# Side-chain substitutions in a minibinder against a MerR regulator

A lone tryptophan, set in a strand among charged helices and proline-rich loops, marked the site on the target, a DNA-binding MerR transcriptional regulator from Marinimicrobium. All structures and effects on binding were computed rather than measured, with each outcome reflecting how a structure prediction model rated the interface.

Target sequence: MVSEAVPIRRVSELTGVNSVTLRAWERRYGLLKPLRTAKGHRLYRPEDIARVEAIQRWLARGVAVSQVRALLDQGAEATEVDLSPTDPWQQHRQVMAHALAALDVHALRKRLAALTAEYPMPVLVDHCIEPLLSQWRSDVGQGRPQYGVTSQLLCFESVLYDYFASARHRQSAPKGAPRLLLVDNGRTPDSVLPMIFAYSLGVNRLQVDFFGPVPQAEWLYAVDQRGANAVLLYTDSVPEPGLEAAHRDLERQLAVPIWLAGRQTALVDSALQPHCLGQSHSEILAALEARLPVRVEGPDFSDNGSPGSGASR

Starting binder sequence: MSLEEIFRDLIEDYGRGRSFLSLYREFARRAYRQGNDLSAEELFQEFRRLAREYEREYRRRRR

Modelled complex:
């Protein structure tokens, strides 16, 4: 049944794991053993695809990719095993922190390239990037910050922004993929997290328009011009006052959902809580998949083939 | 009219040559013009349900 095997691009489409990452899982970690054609191209059987999905479940729990092989070889399921007390993410964070202390832009870029090739974006953000940003922002905000920490934070933010903004230019989505208008709420200036989240959404094959803090009064215009299927307000600070009272009427005016997502969604008015998708990038992406499933196709309205005019069909 | 009737009219008007998601917003607009009280997310979920039912019926019926 080799005829059921599919090329790497199809696996990437089915699982949301990019081809670079699939190759790294095979070559560096031995997690996959796809078939090869006579010309050397990879072919993945249904059991290989199921194994990709199992790897994703372990990584979503925060297990480092280096530990996943042993867990899979033991037949463990991600929901059945306590996480290791050793935190390999601490090692990744320490490598980046050393580069930050030296303002080593090249080392930071190189490390980002390696990590983005090996981990799904929500995992990388939740366990590495966001904790480091949070730590440095806290250090800068002290009454007497340690000498150099402001430069380290600015360096990190600059490198992160440049890296992910550039990477977004190379993204494409399937024809007909859902389109989101991602709005920075504008109350947390210079945050790179919404840019990184826009990149993460694109890795998950959504079309994303991120123009920054589009004013609420102009959301209808932006939704109309771009053909957005939803508005996603990135809520890493408390939203503008009055949204809770306006939300229903604004949704009716836009005729698309307005969702909130980010660290401060726990603090929004109870009337808005049903529209909150989560605080972490992992939670938000899972909630979006449930609501805007890229992989669940609707009717093919583009098929011009009518049923046959005969006795059937 | 009911949401099912709105969906059927929408398919008749635009179904050929249009993707599933391209029709959702117009479905919601029509529902709201008729005073529907559901949230946009609830209408999106109802649109999904009706589209899936339509696909199943289309595949089964061959006339």
């Amino acid at each position: 049944m080799v005829s059921e095997a599919v090329p790497i691009r199809r696996v990437s489409e089915l699982t949301g794991v990019n081809s670079v990452t699939l190759r790294a899982w095979e070559r560096r970690y031995g997690l996959l053993k796809p078939l090869r054609t006579a010309k050397g191209h990879r072919l993945y059987r249904p059991e290989d695809i199921a194994r990709v999905e199992a790897i994703q479940r372990w990584l979503a729990r925060g297990v480092a990719v280096s530990q996943v092989r042993a867990l899979l070889d033991q037949g463990a399921e991600a929901t059945e095993v306590d996480l290791s007390p050793t935190d390999p993410w601490q090692q990744h964070r320490q490598v980046m922190a050393h580069a930050l202390a030296a303002l080593d832009v090249h080392a930071l870029r190189k490390r980002l390239a390696a990590l983005t090739a090996e981990y799904p974006m929500p995992v990388l953000v939740d366990h590495c990037i966001e904790p480091l940003l949070s730590q440095w922002r806290s250090d800068v905000g002290q009454g007497r910050p340690q000498y150099g920490v402001t430069s380290q934070l600015l360096c990190f933010e600059s490198v992160l922004y440049d890296y992910f903004a550039s990477a977004r230019h190379r993204q494409s989505a399937p024809k007909g993929a859902p389109r989101l208008l991602l709005v920075d709420n504008g109350r947390t200036p210079d945050s790179v997290l919404p840019m990184i989240f826009a990149y993460s959404l694109g890795v998950n094959r959504l079309q994303v328009d991120f123009f920054g803090p589009v004013p609420q009064a102009e959301w209808l215009y932006a939704v109309d011009q771009r053909g957005a299927n939803a508005v996603l307000l990135y809520t890493d600070s408390v939203p503008e006052p009055g949204l809770e009272a306006a939300h229903r009427d604004l949704e009716r005016q836009l005729a698309v959902p307005i969702w909130l997502a980010g660290r401060q969604t726990a603090l929004v008015d109870s009337a808005l809580q049903p529209h909150c998708l989560g605080q972490s990038h992992s939670e938000i992406l899972a909630a979006l998949e449930a609501r805007l499933p890229v992989r669940v196709e609707g009717p093919d309205f583009s098929d011009n083939g009518s049923p046959g005019s005969g006795a059937s069909r | 009219m009911s949401l099912e009737e709105i969906f059927r009219d929408l398919i008749e008007d635009y179904g050929r040559g249009r993707s599933f998601l391209s029709l959702y917003r117009e479905f919601a607009r029509r529902a709201y013009r008729q005073g529907n009280d559901l949230s946009a997310e609830e209408l999106f979920q109802e649109f999904r349900r009706l589209a899936r039912e339509y696909e199943r019926e289309y595949r089964r019926r061959r006339r």

The binder had 63 residues and three helices. From helix 2, Arg25 and Arg29 formed salt bridges with target Asp224. From helix 3, Glu41 hydrogen-bonded to the target's tryptophan, Trp259, and paired with its Arg291. Several other binder residues lay against the target's tail, from Gly298 to Phe301. Each step was made on the best design so far, called the baseline, and compared with it.

## 1. Position 52

Lysine in place of binder Arg52 left the ranking about the same. Neither side chain held a steady contact with the target from this helix 3 position, and the positive charge was conserved. The baseline kept arginine.

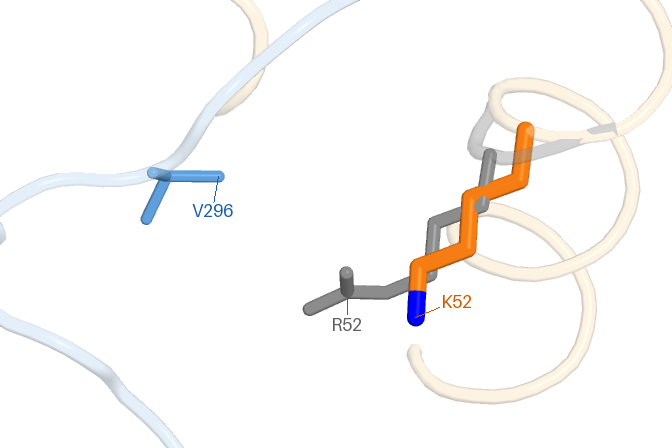
Lysine (new, orange) in place of binder Arg52 (old, gray), with target Val296 in blue. Here and below, any dashes link polar atoms that lie close in one sampled model; a bond that most other predictions lack is treated as absent in the text.

## 2. Position 20

Isoleucine in place of binder Phe20, in helix 2, was predicted to be harmless but brought no advantage. Phenylalanine had rested on target Gly298, whereas isoleucine met Pro299 and Phe301. Binder Glu41 and Glu55 gained packing, while Ala51 lost it. These exchanges may have balanced out, and the substitution was not kept.

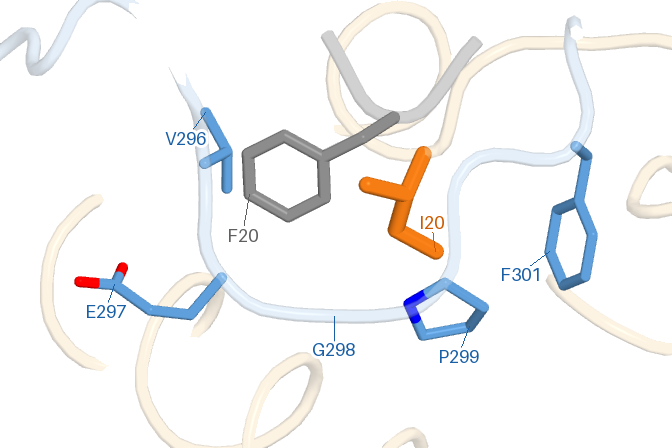
Isoleucine in place of binder Phe20, with target Gly298, Pro299 and Phe301.

## 3. Position 44

With glutamate in place of binder Phe44, predicted affinity fell. The helix 3 phenylalanine had packed against target Leu292, and the variant could not be placed reliably. A negative charge may have been poorly suited to this loop's nonpolar side chains and backbone carbonyls. The baseline stood.

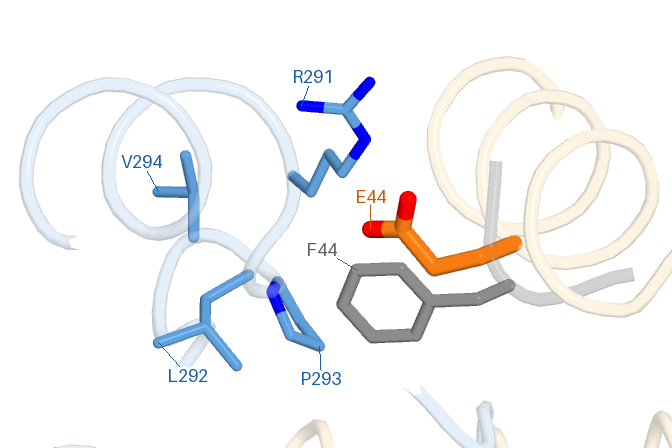
Glutamate in place of binder Phe44, with target Arg291, Leu292 and Pro293.

## 4. Position 25

Aspartate in place of binder Arg25 was predicted to weaken binding. Besides pairing with target Asp224, the arginine had hydrogen-bonded to the Leu254 backbone and lain against Ala255 and Val256. The variant's pose was uncertain, but a short acid would probably lose that reach and repel Asp224. Arginine was retained.

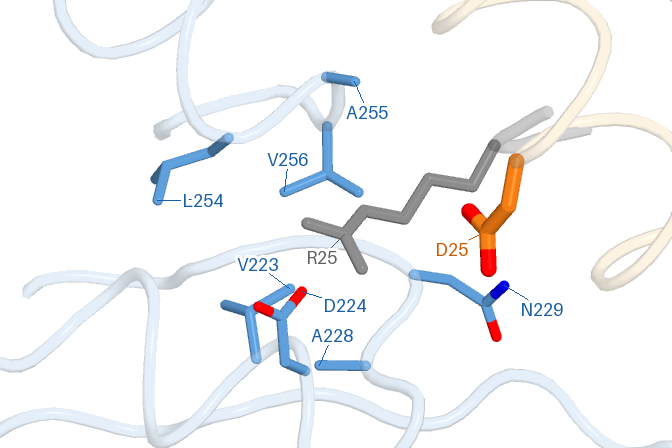
Aspartate in place of binder Arg25, laid onto the earlier design's pose, with target Asp224, Leu254, Ala255 and Val256.

## 5. Position 20

Tyrosine in place of binder Phe20 improved the modelled interface. Where phenylalanine had met only target Gly298, tyrosine lay along Val296, Glu297, Gly298 and Pro299, although binder Ala51 lost its packing against Pro299. A ring with a polar tip may have suited this partly polar stretch better than either phenylalanine or isoleucine. This design became the baseline.

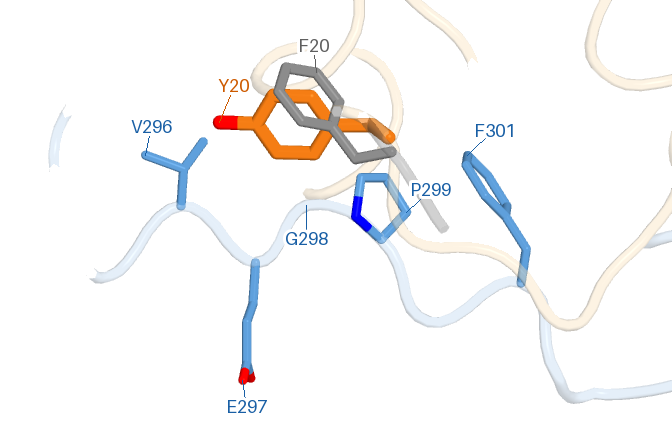
Tyrosine in place of binder Phe20, with target Val296 through Pro299.

## 6. Position 32

The design with asparagine in place of binder Tyr32 ranked far worse. The helix 2 tyrosine had leaned on target Arg252 and Ala255, and no dependable pose emerged without it. Losing the ring's broad surface was a plausible cost, at least with the surrounding binder residues as they then stood. The substitution was dropped.

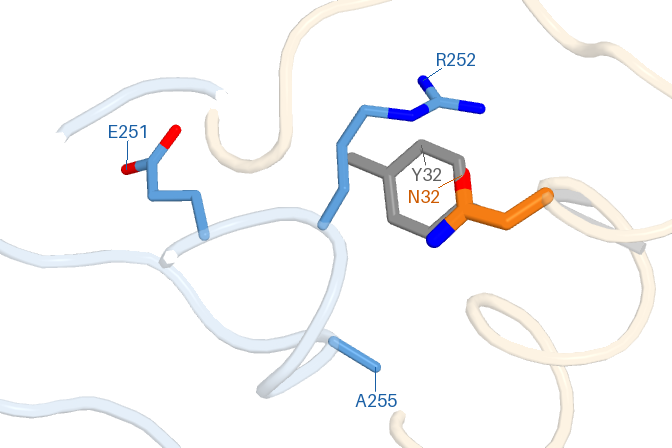
Asparagine in place of binder Tyr32, with target Glu251, Arg252 and Ala255.

## 7. Positions 17, 36 and 51

The binder received alanine in place of Gly17, leucine in place of Asn36 and leucine in place of Ala51, and the modelled interface deteriorated. Loop position 17 lost its backbone hydrogen bond with target Phe301, while loop position 36 kept its backbone bond to target Arg252. In helix 3, Leu51 found no steady partner and Glu55 came away from target Pro299. Alanine may have restricted a loop shape open to glycine, but no substitution was tested alone. None was kept.

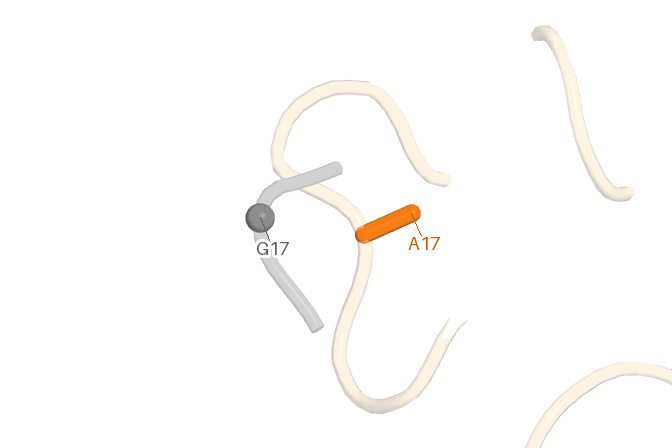
Alanine in place of binder Gly17, with the old binder laid onto the new pose and no target residue near enough to draw.

## 8. Position 45

Predicted affinity hardly moved with arginine in place of binder Gln45. The glutamine had only grazed target Arg291, and the arginine made no lasting contact, suggesting that this helix 3 position contributed little. The baseline was unchanged.

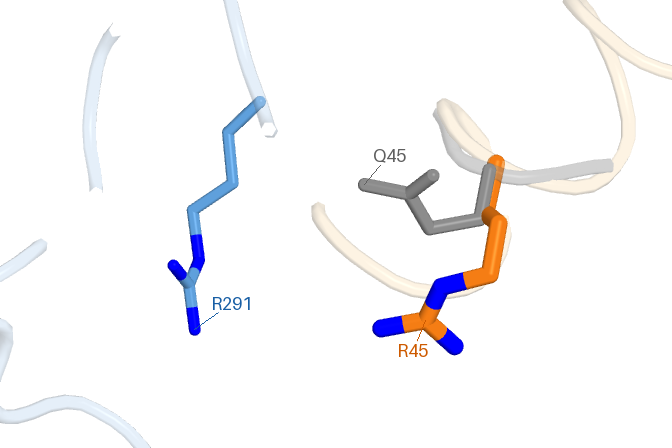
Arginine in place of binder Gln45, with target Arg291.

## 9. Positions 54, 55 and 58

Glutamine in place of Tyr54, tryptophan in place of Glu55 and methionine in place of Tyr58, all in binder helix 3, ranked about level with the baseline. In a shifted pose, position 54 kept target Phe301 but lost Pro299, while Trp55 covered target Gly298 as well as Pro299. Position 58 had no steady contact before or after. Gains may have offset losses, and the set was not carried forward.

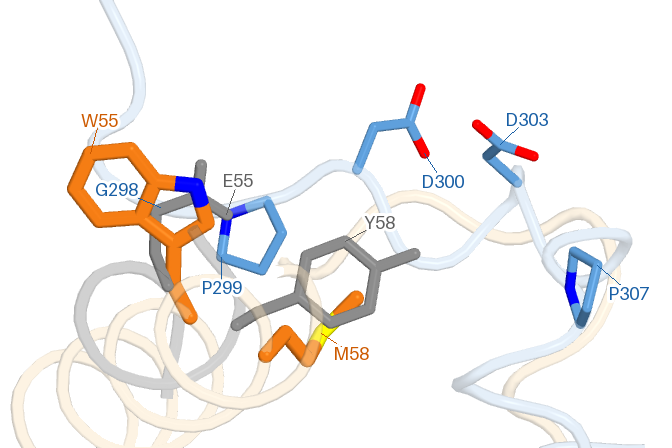
Tryptophan in place of binder Glu55 and methionine in place of Tyr58, with target Gly298, Pro299 and Asp300.

## 10. Position 55

Tyrosine in place of binder Glu55 was predicted to be harmful. Glutamate had packed against target Pro299, whereas tyrosine settled on no partner. Because tryptophan had kept that contact in the preceding combination, lost packing seemed a likelier cause than added bulk or lost charge. Glutamate stayed.

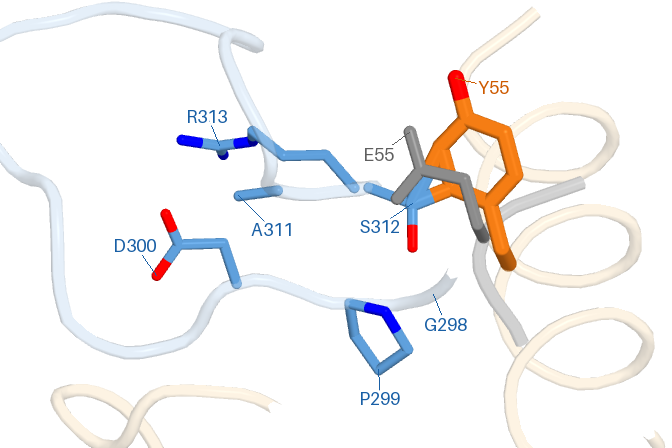
Tyrosine in place of binder Glu55, with target Gly298, Pro299 and Asp300.

## 11. Positions 28, 38 and 48

With leucine in place of binder Ala28, phenylalanine in place of Leu38 and glutamine in place of Arg48, predicted affinity fell. Position 28 still met target Ala255, and loop position 38 still only brushed target Arg252. In helix 3, Arg48 had hydrogen-bonded to the target's Ala290 backbone and packed against Pro293, but the shorter glutamine lost the bond and scarcely reached the proline. Binder Ala40 and Glu41 also lost packing, against target Val256 and Trp259 respectively. The change at position 48 was a plausible contributor, though it was not isolated. All three were discarded.

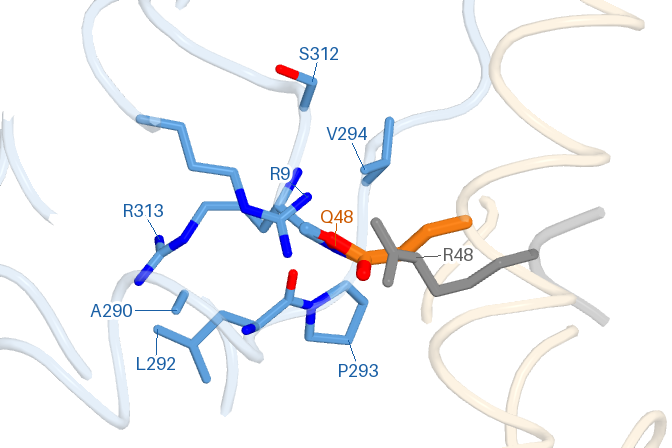
Glutamine in place of binder Arg48, with target Ala290, Leu292 and Pro293.

## 12. Position 21

Tryptophan in place of binder Leu21 was predicted to strengthen binding. The helix 2 leucine had touched target Pro178 and Val296. Tryptophan kept both, added Asn229, Leu292 and Pro293, and hydrogen-bonded through its backbone to Asn229. Its broad ring probably filled the space between these target loops more fully.

Elsewhere, binder Tyr20 gained target Phe301 and binder Arg29 gained target Ala255. Packing was lost between binder Glu41 and target Trp259, and between binder Phe44 and target Leu292. Trp21 joined Tyr20 in the baseline.

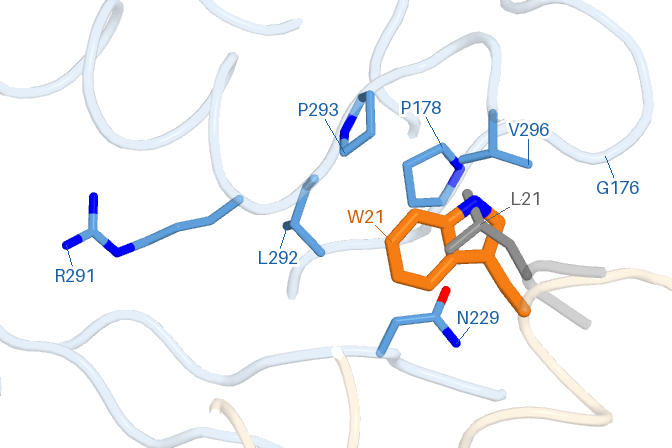
Tryptophan in place of binder Leu21, with target Pro178, Asn229, Leu292, Pro293 and Val296.

## 13. Positions 32, 39 and 47

A binder with glutamine in place of Tyr32, arginine in place of Ser39 and tryptophan in place of Phe47 ranked far worse. Gln32 still packed against target Arg252 and Ala255, and Trp47 lost only a marginal contact with target Phe301. Loop residue Arg39, however, brought a positive charge close to target Arg248. Among mixed changes elsewhere, binder Asn36 lost its backbone bond to target Arg252. Repulsion may have contributed, but its share could not be separated. The baseline stood.

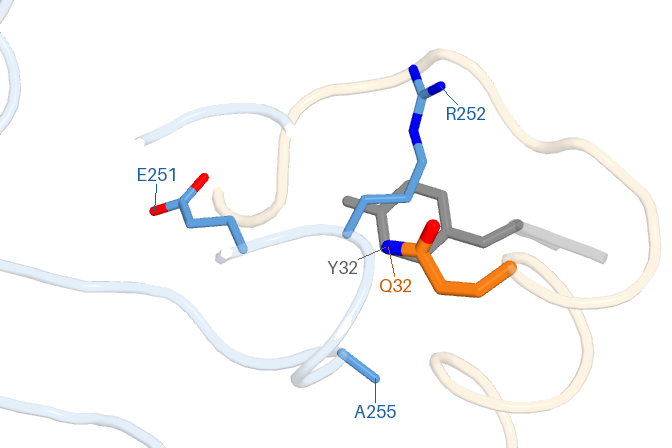
Glutamine in place of binder Tyr32, with target Glu251, Arg252 and Ala255.

## 14. Positions 32, 35 and 41

When glutamine in place of binder Tyr32 was combined with aspartate in place of Gly35 and tryptophan in place of Glu41, the modelled interface deteriorated sharply. No trustworthy pose was obtained. Tyr32 had packed against target Arg252 and Ala255, and loop residue Gly35 had grazed that arginine. Tryptophan could not reproduce the salt bridge from Glu41 to target Arg291 and probably forfeited the bond to Trp259, although any of the substitutions could have been responsible. None was retained.

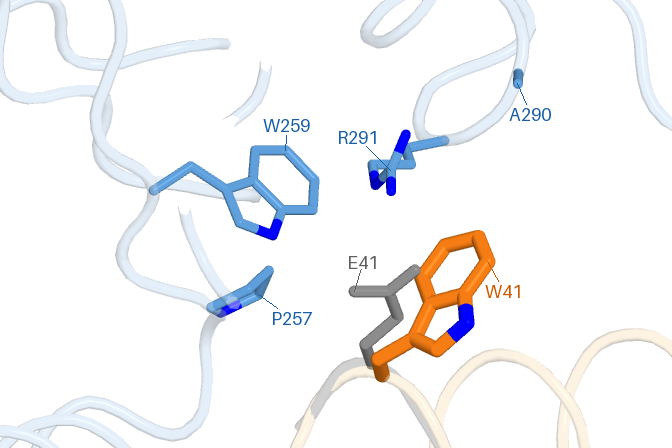
Tryptophan in place of binder Glu41, with target Pro257, Trp259 and Arg291.

## 15. Positions 32, 36 and 44

With asparagine in place of binder Tyr32, serine in place of Asn36 and asparagine in place of Phe44, predicted affinity rose. Asn32 kept contact with target Arg252 but not Ala255, and Ser36 preserved the backbone bond to Arg252. Phe44 had by now only skimmed target Arg291, whereas Asn44 hydrogen-bonded to its backbone. An amide can donate such a bond, unlike the charged glutamate of step 3.

The pose shifted as well. Binder Tyr24 came onto target Val256 and Pro257, and binder Trp21 bonded to the target's Pro293 backbone, while binder Leu23, Arg29 and Ala40 each lost some packing. Asn32 alone had ranked far worse in step 6, so its effect evidently depended on context, perhaps the accompanying substitutions or Trp21. All three entered the baseline, with the credit belonging to the set.

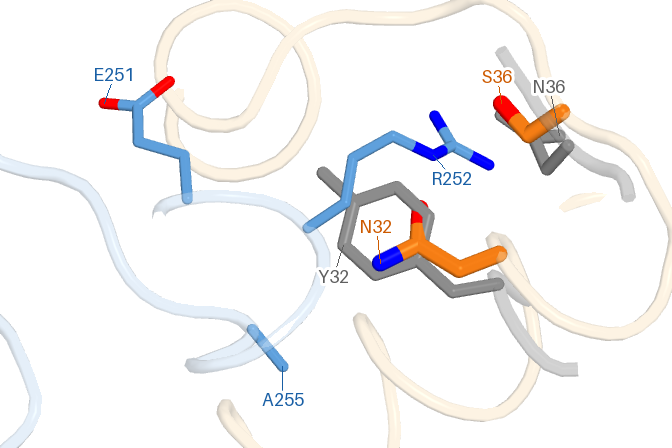
Asparagine in place of binder Tyr32 and serine in place of Asn36, with target Glu251, Arg252 and Ala255.

## 16. Positions 21, 29 and 32

Histidine in place of Trp21, valine in place of Arg29 and tryptophan in place of Asn32, all in binder helix 2, were predicted to weaken binding greatly. The variant had no reliable placement. Histidine offered less surface to the loops that Trp21 had spanned, valine could not pair with target Asp224, and tryptophan added bulk beside target Arg252. Any of these might have mattered, and the baseline was kept.

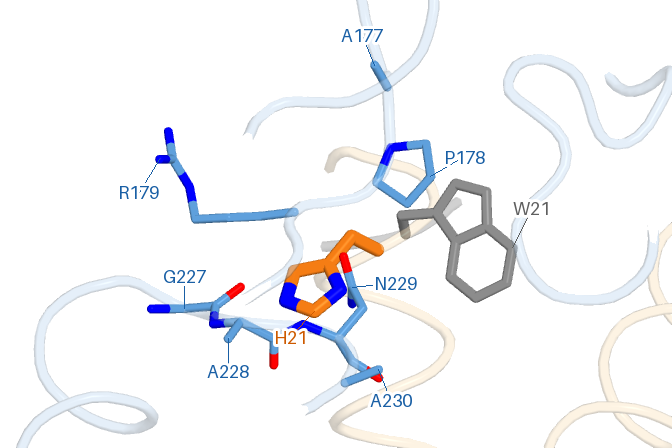
Histidine in place of binder Trp21, laid onto the earlier design's pose, with target Pro178, Ala228 and Asn229.

## 17. Position 12

Aspartate in place of binder Glu12 made no appreciable difference to the ranking. This helix 1 position kept its charge and had no consistent target contact with either residue. The substitution was not adopted.

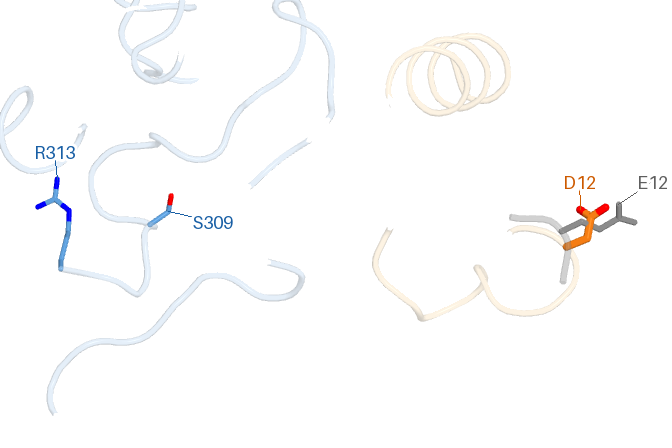
Aspartate in place of binder Glu12, with target Ser309 and Arg313.

## The resulting design

The best design came from step 15 and carried Tyr20, Trp21, Asn32, Ser36 and Asn44. It ranked far better than the start, and its interface was predicted with confidence.

Final binder sequence: MSLEEIFRDLIEDYGRGRSYWSLYREFARRANRQGSDLSAEELNQEFRRLAREYEREYRRRRR

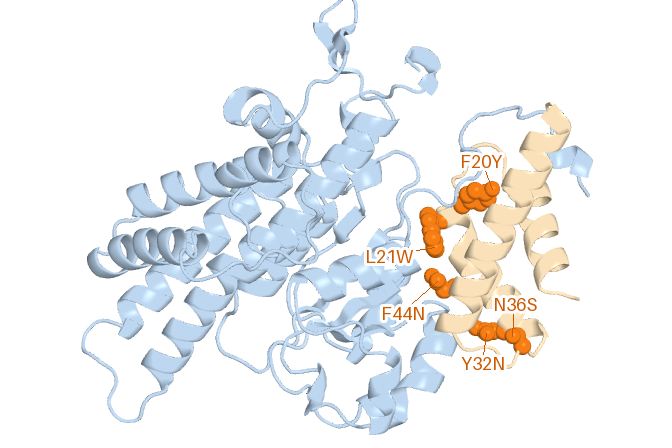
The whole final complex, with the target in pale blue, the binder in pale orange and side chains that differ from the start as orange spheres.

## What the target wanted from a binder

The predictions favored aromatic residues early in binder helix 2. Tryptophan at position 21 spanned the target loops bearing Pro178, Asn229 and Pro293, and tyrosine at 20 lay on target Val296. Each was supported by a single substitution.

They also favored complementary charges and hydrogen bonds to the target's backbone. Binder arginines at 25 and 29 faced target Asp224, glutamate at 41 engaged target Trp259 and Arg291, and arginine at 48 reached the target backbone at Ala290 and Arg291. Of these, only Arg25 was tested alone. Asparagines at binder positions 32 and 44 were favored as a set with serine at 36, in a design already carrying Trp21.

The predictions argued against acidic residues at binder positions 25 and 44, tyrosine at 55, and asparagine at 32 without supporting changes. Less directly, the combined steps cautioned against a positive charge at binder position 39 beside target Arg248, replacing binder Gly17 or Glu41, and shrinking Trp21, Arg29 or Arg48. The substitutions tried at binder positions 12, 45 and 52 were predicted to change little.